A largely helical surface that mixes leucines, alanines and a tryptophan with charged and polar groups poses a double problem: a binder must cover the nonpolar parts without leaving buried polar atoms short of partners. Here that surface belonged to a protein annotated as a transcriptional regulator, and the binder was an antibody Fv. No experimental measurements were used; every structure and binding effect is a computational prediction.

Target sequence: MGDSSISAFPLHRRRKLVEGIARVLESKNGEDANAFWRSTVKTILVQLSQLGIAPGLAEQEIGTLLRAILADIATRSAKVEQ

Starting Fv: VH: QVQLQQSGAELVKPGASVKLSCKASGYPFNYHFIYWVKQRPGQGLEWIGEIVPKLGSANFNEKFKSKATLTVDKSSSTAYMQLSSLTSEDSAVYYCTRAGKRTYWGQGTLVTVSA VL: DIQMTQSPASLSVSVGETVTITCRASENINNNLAWYQQKQGKSPQLLVYAASNLADGVPSRFSGSGSGTQYSLKINSLQSEDFGSYYCQHNGYPPSTFGGGTKLEIK

Here is the predicted structure of the unmutated complex.
Amino acid sequence: MGDSSISAFPLHRRRKLVEGIARVLESKNGEDANAFWRSTVKTILVQLSQLGIAPGLAEQEIGTLLRAILADIATRSAKVEQ
Amino acid sequence: QVQLQQSGAELVKPGASVKLSCKASGYPFNYHFIYWVKQRPGQGLEWIGEIVPKLGSANFNEKFKSKATLTVDKSSSTAYMQLSSLTSEDSAVYYCTRAGKRTYWGQGTLVTVSA
Amino acid sequence: DIQMTQSPASLSVSVGETVTITCRASENINNNLAWYQQKQGKSPQLLVYAASNLADGVPSRFSGSGSGTQYSLKINSLQSEDFGSYYCQHNGYPPSTFGGGTKLEIK
């Protein structure tokens, strides 16, 4: 099933968010990558709190977003290496 | 194809430390989580923690926070787990896995803590 | 931390029977749930991801279902190769906890 109706973001906004963050994260290395991600998490958590999203669901959204972001980069990296 | 090759069995004394390795191949190492799992003989699976090479930071099950340290070497596509202050409770098989929609498992490393 | 309560802990059943294993999460995990099979002496193998998607090569007699806090793995028409241990896992965010496991034995 994998229904995304439980996501804190509309699907099209989520996809734009993933793609945008992925492009920036891909260009960063080491501590810069970690710092960028920490800052991004803080921004997203503030937005989710303002939307009334429960902390547990917000943490789930952060985790699933990171995984989607990394998957986006990995897919494009595999194609380039070929 | 995705492969996770773990280091060989360890026989160690109580109080010592051990460092286990997990060499990954067949996928973009930097962009997938590696997590580690403990399984004592005849027991279930316990999630220890995770690390993604791109970020280098780790997250742990609270039970293992003071026991395990996770690191990676990007140049060799190898993840490491160090276990400290070993006791008989640490005798187990330890697996590394590549997390994601699909999960791939290493073959496991047996650690035996014996006086 | 999310707690995963898996039941039953063990089952003794015959080939051809239908089995249901359940997993309850302490909070909504949004279908971020995997099922694994582990044969004695082997690494676990993925059966189901995202609550209901069969992994490649998994026979259609296996199915996953559920949502929110309640999830199930069903094995229709049990085969001799299906005996072993089964685990659920939450993998939505850390910690990615496992259920306690279900040992499936021949009656």
């Amino acid at each position: 099933m994998g229904d995304s109706s439980i996501s804190a973001f509309p699907l099209h906004r989520r996809r734009k968010l993933v793609e945008g963050i992925a492009r920036v994260l891909e260009s960063k290395n080491g501590e810069d990558a970690n710092a960028f991600w920490r800052s991004t998490v803080k921004t997203i958590l503030v937005q989710l709190s303002q939307l009334g999203i429960a902390p547990g669901l917000a943490e789930q959204e952060i985790g699933t977003l990171l995984r989607a972001i990394l998957a986006d980069i990995a897919t494009r990296s595999a194609k380039v290496e070929q | 194809q995705v492969q996770l090759q773990q280091s060989g069995a360890e026989l160690v004394k109580p109080g010592a430390s051990v460092k286990l390795s997990c060499k990954a191949s067949g996928y973009p190492f930097n962009y997938h989580f590696i997590y580690w799992v403990k399984q004592r003989p005849g027991q279930g699976l316990e999630w220890i923690g995770e690390i993604v090479p791109k970020l280098g930071s780790a997250n742990f099950n609270e039970k293992f926070k003071s026991k395990a340290t996770l690191t990676v070497d990007k140049s060799s596509s190898t993840a490491y787990m160090q276990l400290s202050s070993l006791t008989s409770e640490d005798s187990a098989v330890y697996y590394c896995t590549r997390a994601g929609k699909r999960t791939y498992w290493g073959q496991g490393t047996l650690v035996t803590v014996s006086a | 931390d999310i707690q995963m309560t898996q039941s039953p802990a063990s089952l003794s059943v015959s080939v051809g029977e239908t089995v249901t294993i359940t997993c309850r999460a302490s909070e909504n995990i949004n279908n971020n749930l995997a099922w694994y099979q582990q044969k004695q002496g082997k690494s676990p193998q993925l059966l189901v991801y995202a609550a209901s998607n069969l992994a490649d090569g998994v026979p259609s007699r296996f199915s996953g279902s559920g949502s929110g806090t309640q999830y199930s793995l069903k094995i229709n028409s049990l085969q001799s190769e299906d005996f072993g241990s089964y685990y659920c896992q939450h993998n939505g965010y850390p910690p990615s906890t496992f259920g306690g496991g279900t040992k499936l034995e021949i009656k």

Residues are numbered sequentially along each chain, not by an antibody scheme. Binder residues are labelled heavy-chain or light-chain. Each mutant carried a single edit to the baseline, the best design so far.

Against the starting baseline, the heavy-chain Val52Tyr mutant lost heavily on predicted affinity. The valine, in CDR-H2, had rested against the target's Leu70, whereas the tyrosine mutant could not be placed on the target with confidence. The ring may have been too bulky, but without a reliable structure that remains a guess.

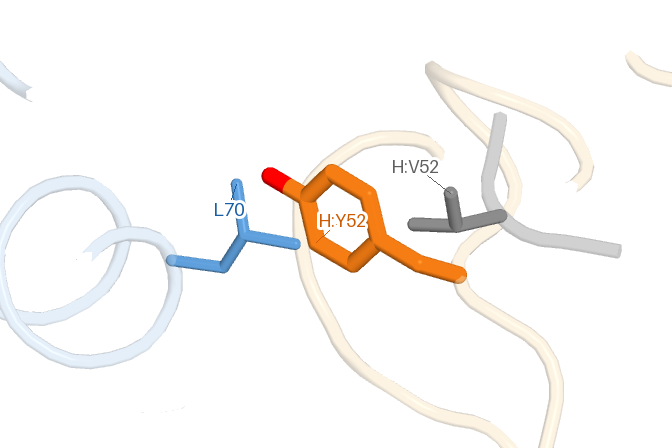
Heavy-chain Val52Tyr is shown beside target Leu70, with the old side chain gray, the new one orange and target residues blue, as in all the close-ups. The close-ups each come from a single predicted structure, whose polar contacts are dashed; a bond that most other predictions lack is treated as absent in the text.

According to the structural model, light-chain Asn30Gly in CDR-L1 left binding about unchanged. The asparagine had touched target Ile6 and hydrogen-bonded to Gln60, while glycine only brushed Ser4 and Ser5. Light-chain Glu27 and Tyr93 took up hydrogen bonds to Gln60, which suggests that its partners were interchangeable. The baseline stayed.

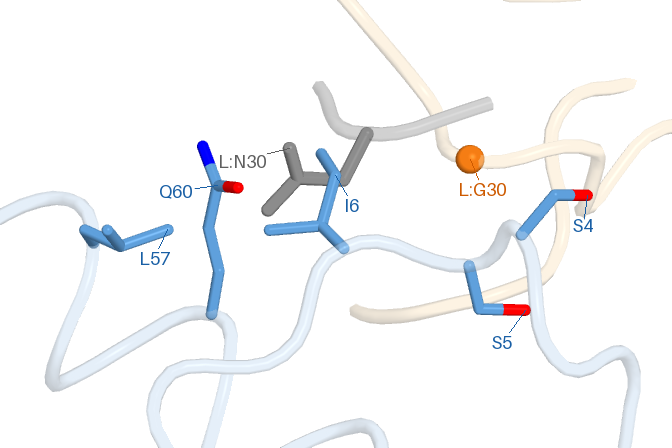
Light-chain Asn30Gly is shown with target Ser4, Ser5, Ile6, Leu57 and Gln60.

The heavy-chain Ser57Leu mutant was expected to bind more tightly than the baseline, and replaced it. In CDR-H2, the serine had grazed target Asn34; leucine reached lightly toward Trp37 and Leu66, more natural company for a hydrocarbon. Among other shifts, the backbone of heavy-chain Leu55 gained a hydrogen bond to target Asn34, and heavy-chain His32 met target Ala74. With so little direct contact, part of the benefit may have been indirect.

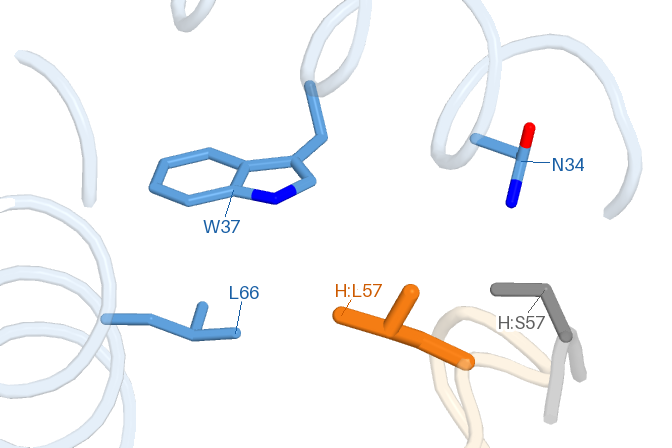
Heavy-chain Ser57Leu is shown with target Asn34, Trp37 and Leu66.

For heavy-chain Lys54His, also in CDR-H2, the computed verdict was a large loss. Histidine kept the lysine's hydrogen bonds to the backbone of target Leu25 and Lys28, but leaned on Ala33 instead of Leu25. The pose moved, and the light chain lost contact with target Ile6 and Thr64. A short, mostly neutral ring was probably a poor substitute for a flexible chain that offers backbone carbonyls a positive charge.

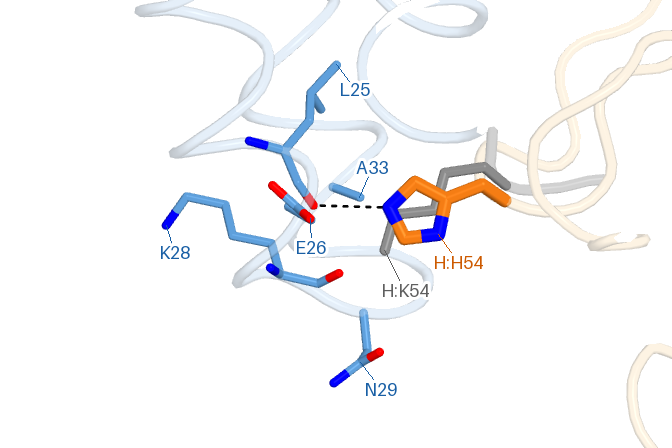
Heavy-chain Lys54His is shown with target Leu25, Glu26, Lys28, Asn29 and Ala33.

The heavy-chain Gly56Asp mutant roughly tied with the baseline on predicted affinity and was not kept. This CDR-H2 glycine had no lasting contact, and aspartate merely skimmed target Asn34. The new charge presumably remained in water, where it neither cost nor earned much.

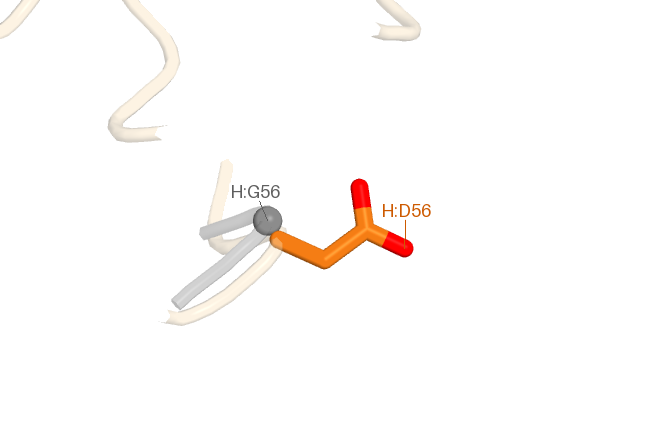
Heavy-chain Gly56Asp is shown, with no target residue near enough to draw.

In the model, heavy-chain Leu57Gly decreased binding. The light touch on target Trp37 and Leu66 gave way to a faint one on Asn34, the pose shifted, and the contact between heavy-chain His32 and target Ala74 disappeared. New contacts with target Leu70 and Glu26 did not compensate. Like the earlier serine, glycine apparently offered too little nonpolar surface.

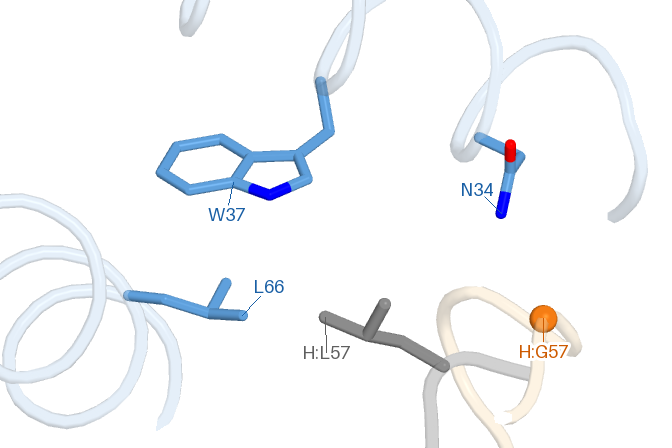
Heavy-chain Leu57Gly is shown with target Asn34, Trp37 and Leu66.

The heavy-chain Glu50Asp mutant was predicted to bind far more weakly than the baseline. The CDR-H2 glutamate had formed a salt bridge with target Arg67, while aspartate made no stable contact. The charge was the same, but the side chain was one methylene shorter and probably could not reach. An edit that looks conservative can still break an ion pair.

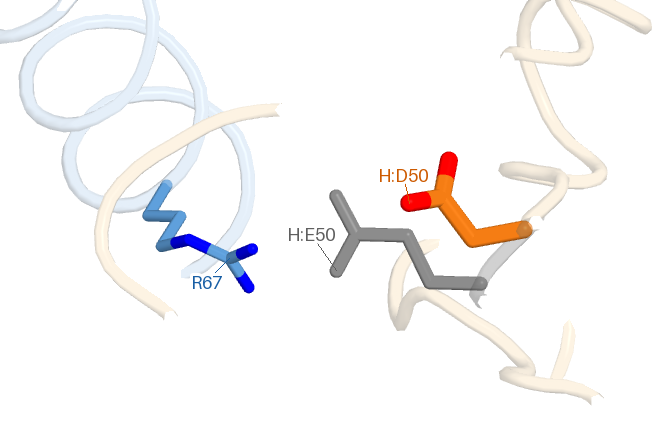
Heavy-chain Glu50Asp is shown with target Arg67.

Heavy-chain Leu55Met in CDR-H2 came out as a predicted loss. Both side chains lay against target Ala33, Trp37 and Leu66, but the backbone hydrogen bond to Asn34 vanished, as did contacts elsewhere with Ala74 and Ile6. Extra bonds from heavy-chain Lys54 did not make up the difference. Branched leucine may have seated the loop better than the more flexible methionine.

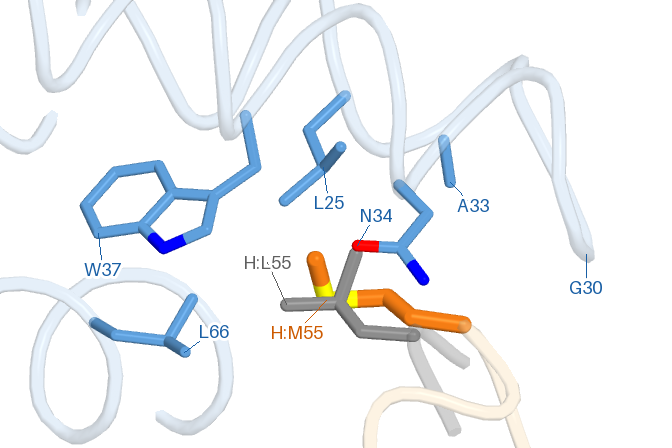
Heavy-chain Leu55Met is shown with target Leu25, Gly30, Ala33, Asn34, Trp37 and Leu66.

Against the baseline, the light-chain Tyr93Ile mutant fell far behind in computed affinity. The CDR-L3 tyrosine had lain along target Gln60, Gly63 and Thr64; isoleucine met only Glu59 and Gln60, and the pose changed. Glycine leaves an open patch on a helix, which a flat ring probably covered better than an aliphatic chain could.

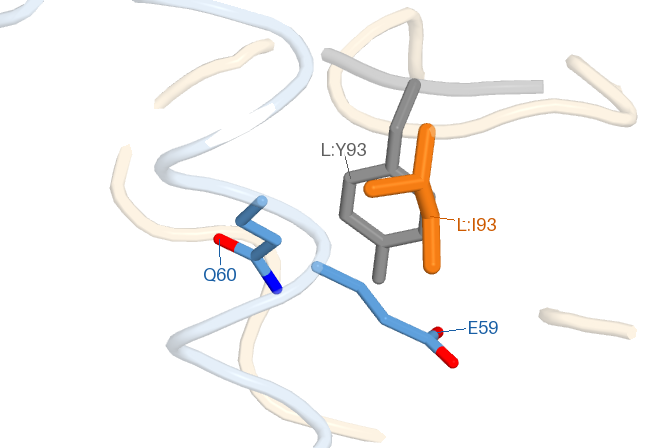
Light-chain Tyr93Ile is shown with target Glu59 and Gln60, the old binder laid onto the new pose.

The model indicated that heavy-chain Tyr31Asn sharply decreased binding. In CDR-H1, the tyrosine had covered target Ile73 and Ala74, whereas asparagine hardly reached Ile73 and the binder shifted. A small amide was presumably unable to shield this nonpolar stretch of helix.

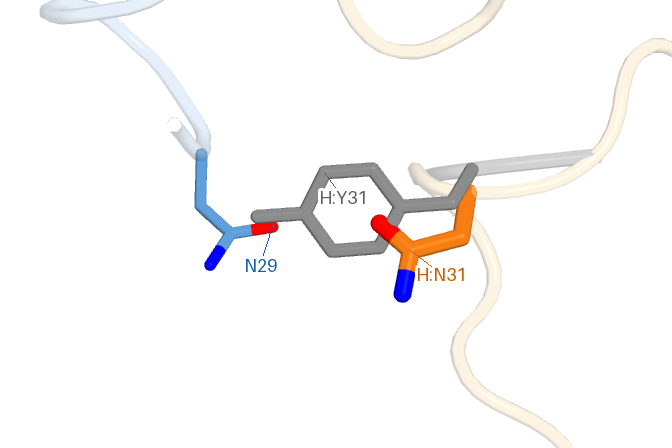
Heavy-chain Tyr31Asn is shown with target Asn29, the old binder laid onto the new pose.

The heavy-chain Tyr35Pro mutant was predicted to bind more strongly and became the baseline. The tyrosine, at the end of CDR-H1, had only grazed target Arg67, and proline had no persistent contact at all. The contacts do not explain this gain. Relief of crowding or a restrained backbone is conceivable, but neither was demonstrated.

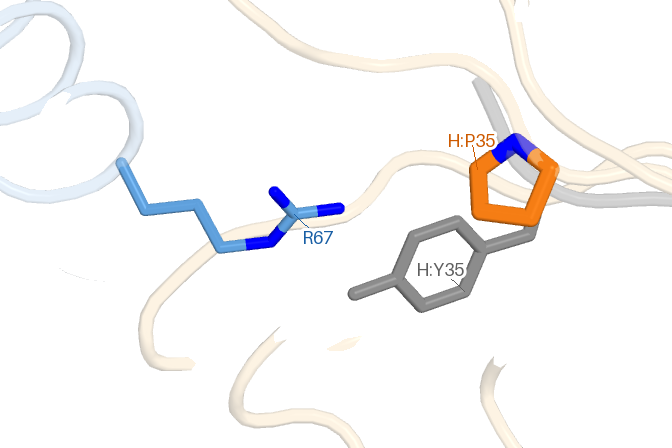
Heavy-chain Tyr35Pro is shown with target Arg67.

For heavy-chain Pro28Arg in CDR-H1, the computed verdict was neutral, and the baseline stood. Proline had touched target Ala74 and Ser77. Arginine stayed on Ser77, hydrogen-bonded to it and formed a salt bridge with Glu26, but heavy-chain residues 28, 31 and 32 all left target Ala74. The changes may have cancelled, particularly since an exposed salt bridge must compete with water.

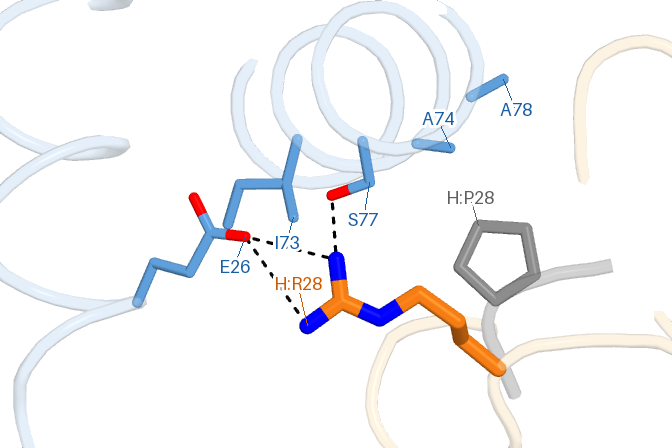
Heavy-chain Pro28Arg is shown with target Glu26, Ile73, Ala74, Ser77 and Ala78.

The heavy-chain Phe33Gln mutant lost to the baseline by a wide margin in predicted affinity. The CDR-H1 ring had pressed against target Leu66, Arg67 and Leu70, all of which glutamine scarcely touched. The heavy-chain Glu50 salt bridge also broke, and Arg67 turned to the backbone of light-chain Asn91 and Gly92. The ring seems both to have covered the leucines and to have helped position the arginine.

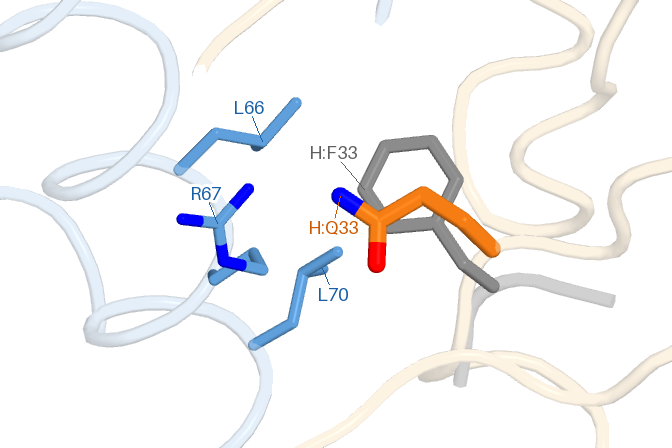
Heavy-chain Phe33Gln is shown with target Leu66, Arg67 and Leu70.

According to the model, light-chain Tyr93Met reduced binding. In this baseline the tyrosine hydrogen-bonded to target Gln60 as well as lying along Gln60, Gly63 and Thr64. Methionine lost that bond and, like isoleucine, met only Glu59 and Gln60. Hydrophobicity alone thus appeared insufficient, although these edits could not separate the value of the ring from that of its hydroxyl.

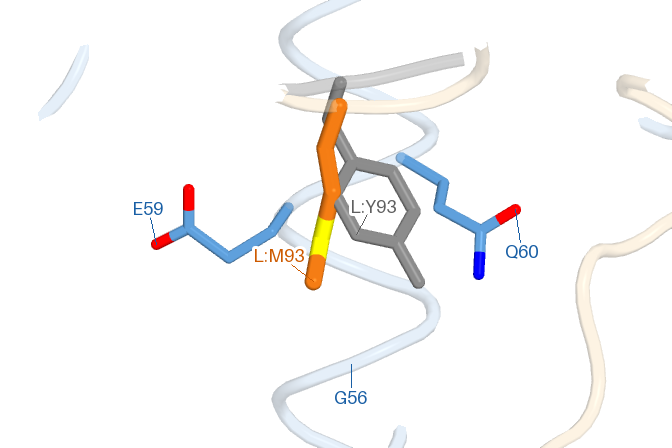
Light-chain Tyr93Met is shown with target Gly56, Glu59 and Gln60, the old binder laid onto the new pose.

The heavy-chain Val52Leu mutant was expected to hold the target more tightly and was carried forward as the baseline. Valine had reached only target Leu70, while leucine spanned Leu66 and Leu70. Heavy-chain Tyr31 also moved from target Ala74 onto Glu26 and Leu70. Taken with the tyrosine result, this suggests room for one more carbon but not for a large ring.

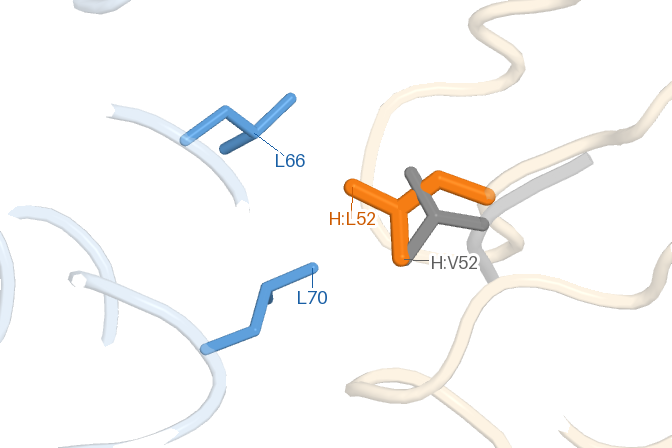
Heavy-chain Val52Leu is shown with target Leu66 and Leu70.

Heavy-chain Tyr27Trp in CDR-H1 was computed to be about neutral and was not retained. Neither ring held a steady contact with the target. Heavy-chain Arg98 and Lys101 gained hydrogen bonds to the backbone of the target's last residues, Glu81 and Gln82, but bonds to a probably mobile chain end may be worth little.

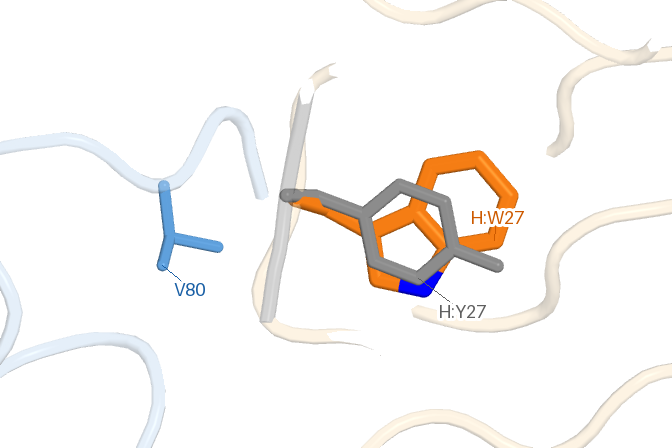
Heavy-chain Tyr27Trp is shown with target Val80.

Against the baseline, the heavy-chain Leu57Trp mutant lost on predicted affinity. Leucine had lightly touched both target Trp37 and Leu66; tryptophan sat more firmly on Trp37 but left Leu66. Since serine and glycine also trailed leucine, the position seemed to prefer a mid-sized nonpolar group, and more contact with one neighbor was no guarantee of improvement.

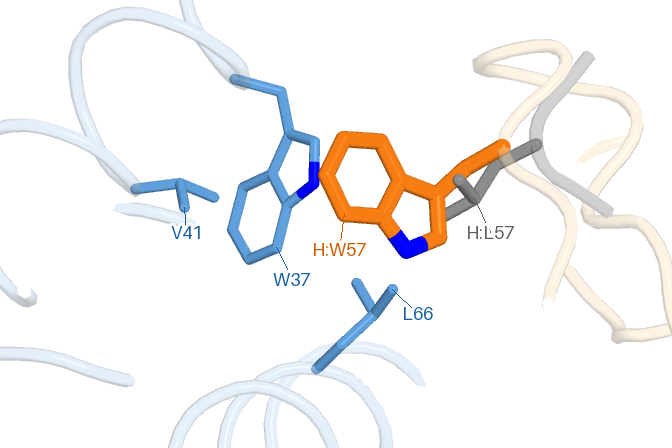
Heavy-chain Leu57Trp is shown with target Trp37, Val41 and Leu66.

The best design overall was heavy-chain Tyr35Pro + Val52Leu + Ser57Leu, with the light chain unchanged. It was predicted to bind far better than the starting Fv, and its interface was modelled with confidence.

Final Fv: VH: QVQLQQSGAELVKPGASVKLSCKASGYPFNYHFIPWVKQRPGQGLEWIGEILPKLGLANFNEKFKSKATLTVDKSSSTAYMQLSSLTSEDSAVYYCTRAGKRTYWGQGTLVTVSA VL: DIQMTQSPASLSVSVGETVTITCRASENINNNLAWYQQKQGKSPQLLVYAASNLADGVPSRFSGSGSGTQYSLKINSLQSEDFGSYYCQHNGYPPSTFGGGTKLEIK

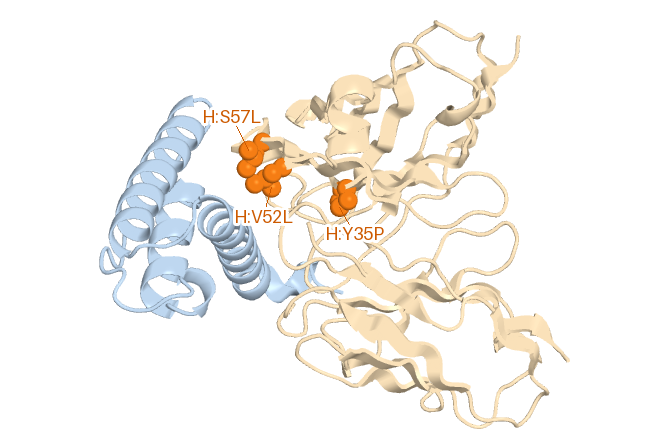
The final complex is shown with the target pale blue, the binder pale orange and the side chains that differ from the start as orange spheres.

The predictions favored a close nonpolar fit around the target's Leu66, Leu70, Ile73 and Trp37, supplied by aromatic rings at heavy-chain 31 and 33 and leucines at heavy-chain 52, 55 and 57. Around this core they favored heavy-chain Glu50, long enough to pair with target Arg67; heavy-chain Lys54, bonding to the backbone of target Leu25 and Lys28; and light-chain Tyr93, lying over target Gln60 and Gly63. Proline was preferred to tyrosine at heavy-chain 35 for reasons that remained unclear, while the edits at heavy-chain 27, 28 and 56 and light-chain 30 made little difference. The changes to avoid, by these predictions, were replacing the contacting rings with amides or nonaromatic chains, shortening the glutamate or lysine, exchanging heavy-chain Leu55 for methionine, stripping the side chain from heavy-chain 57, and putting large rings at heavy-chain 52 or 57.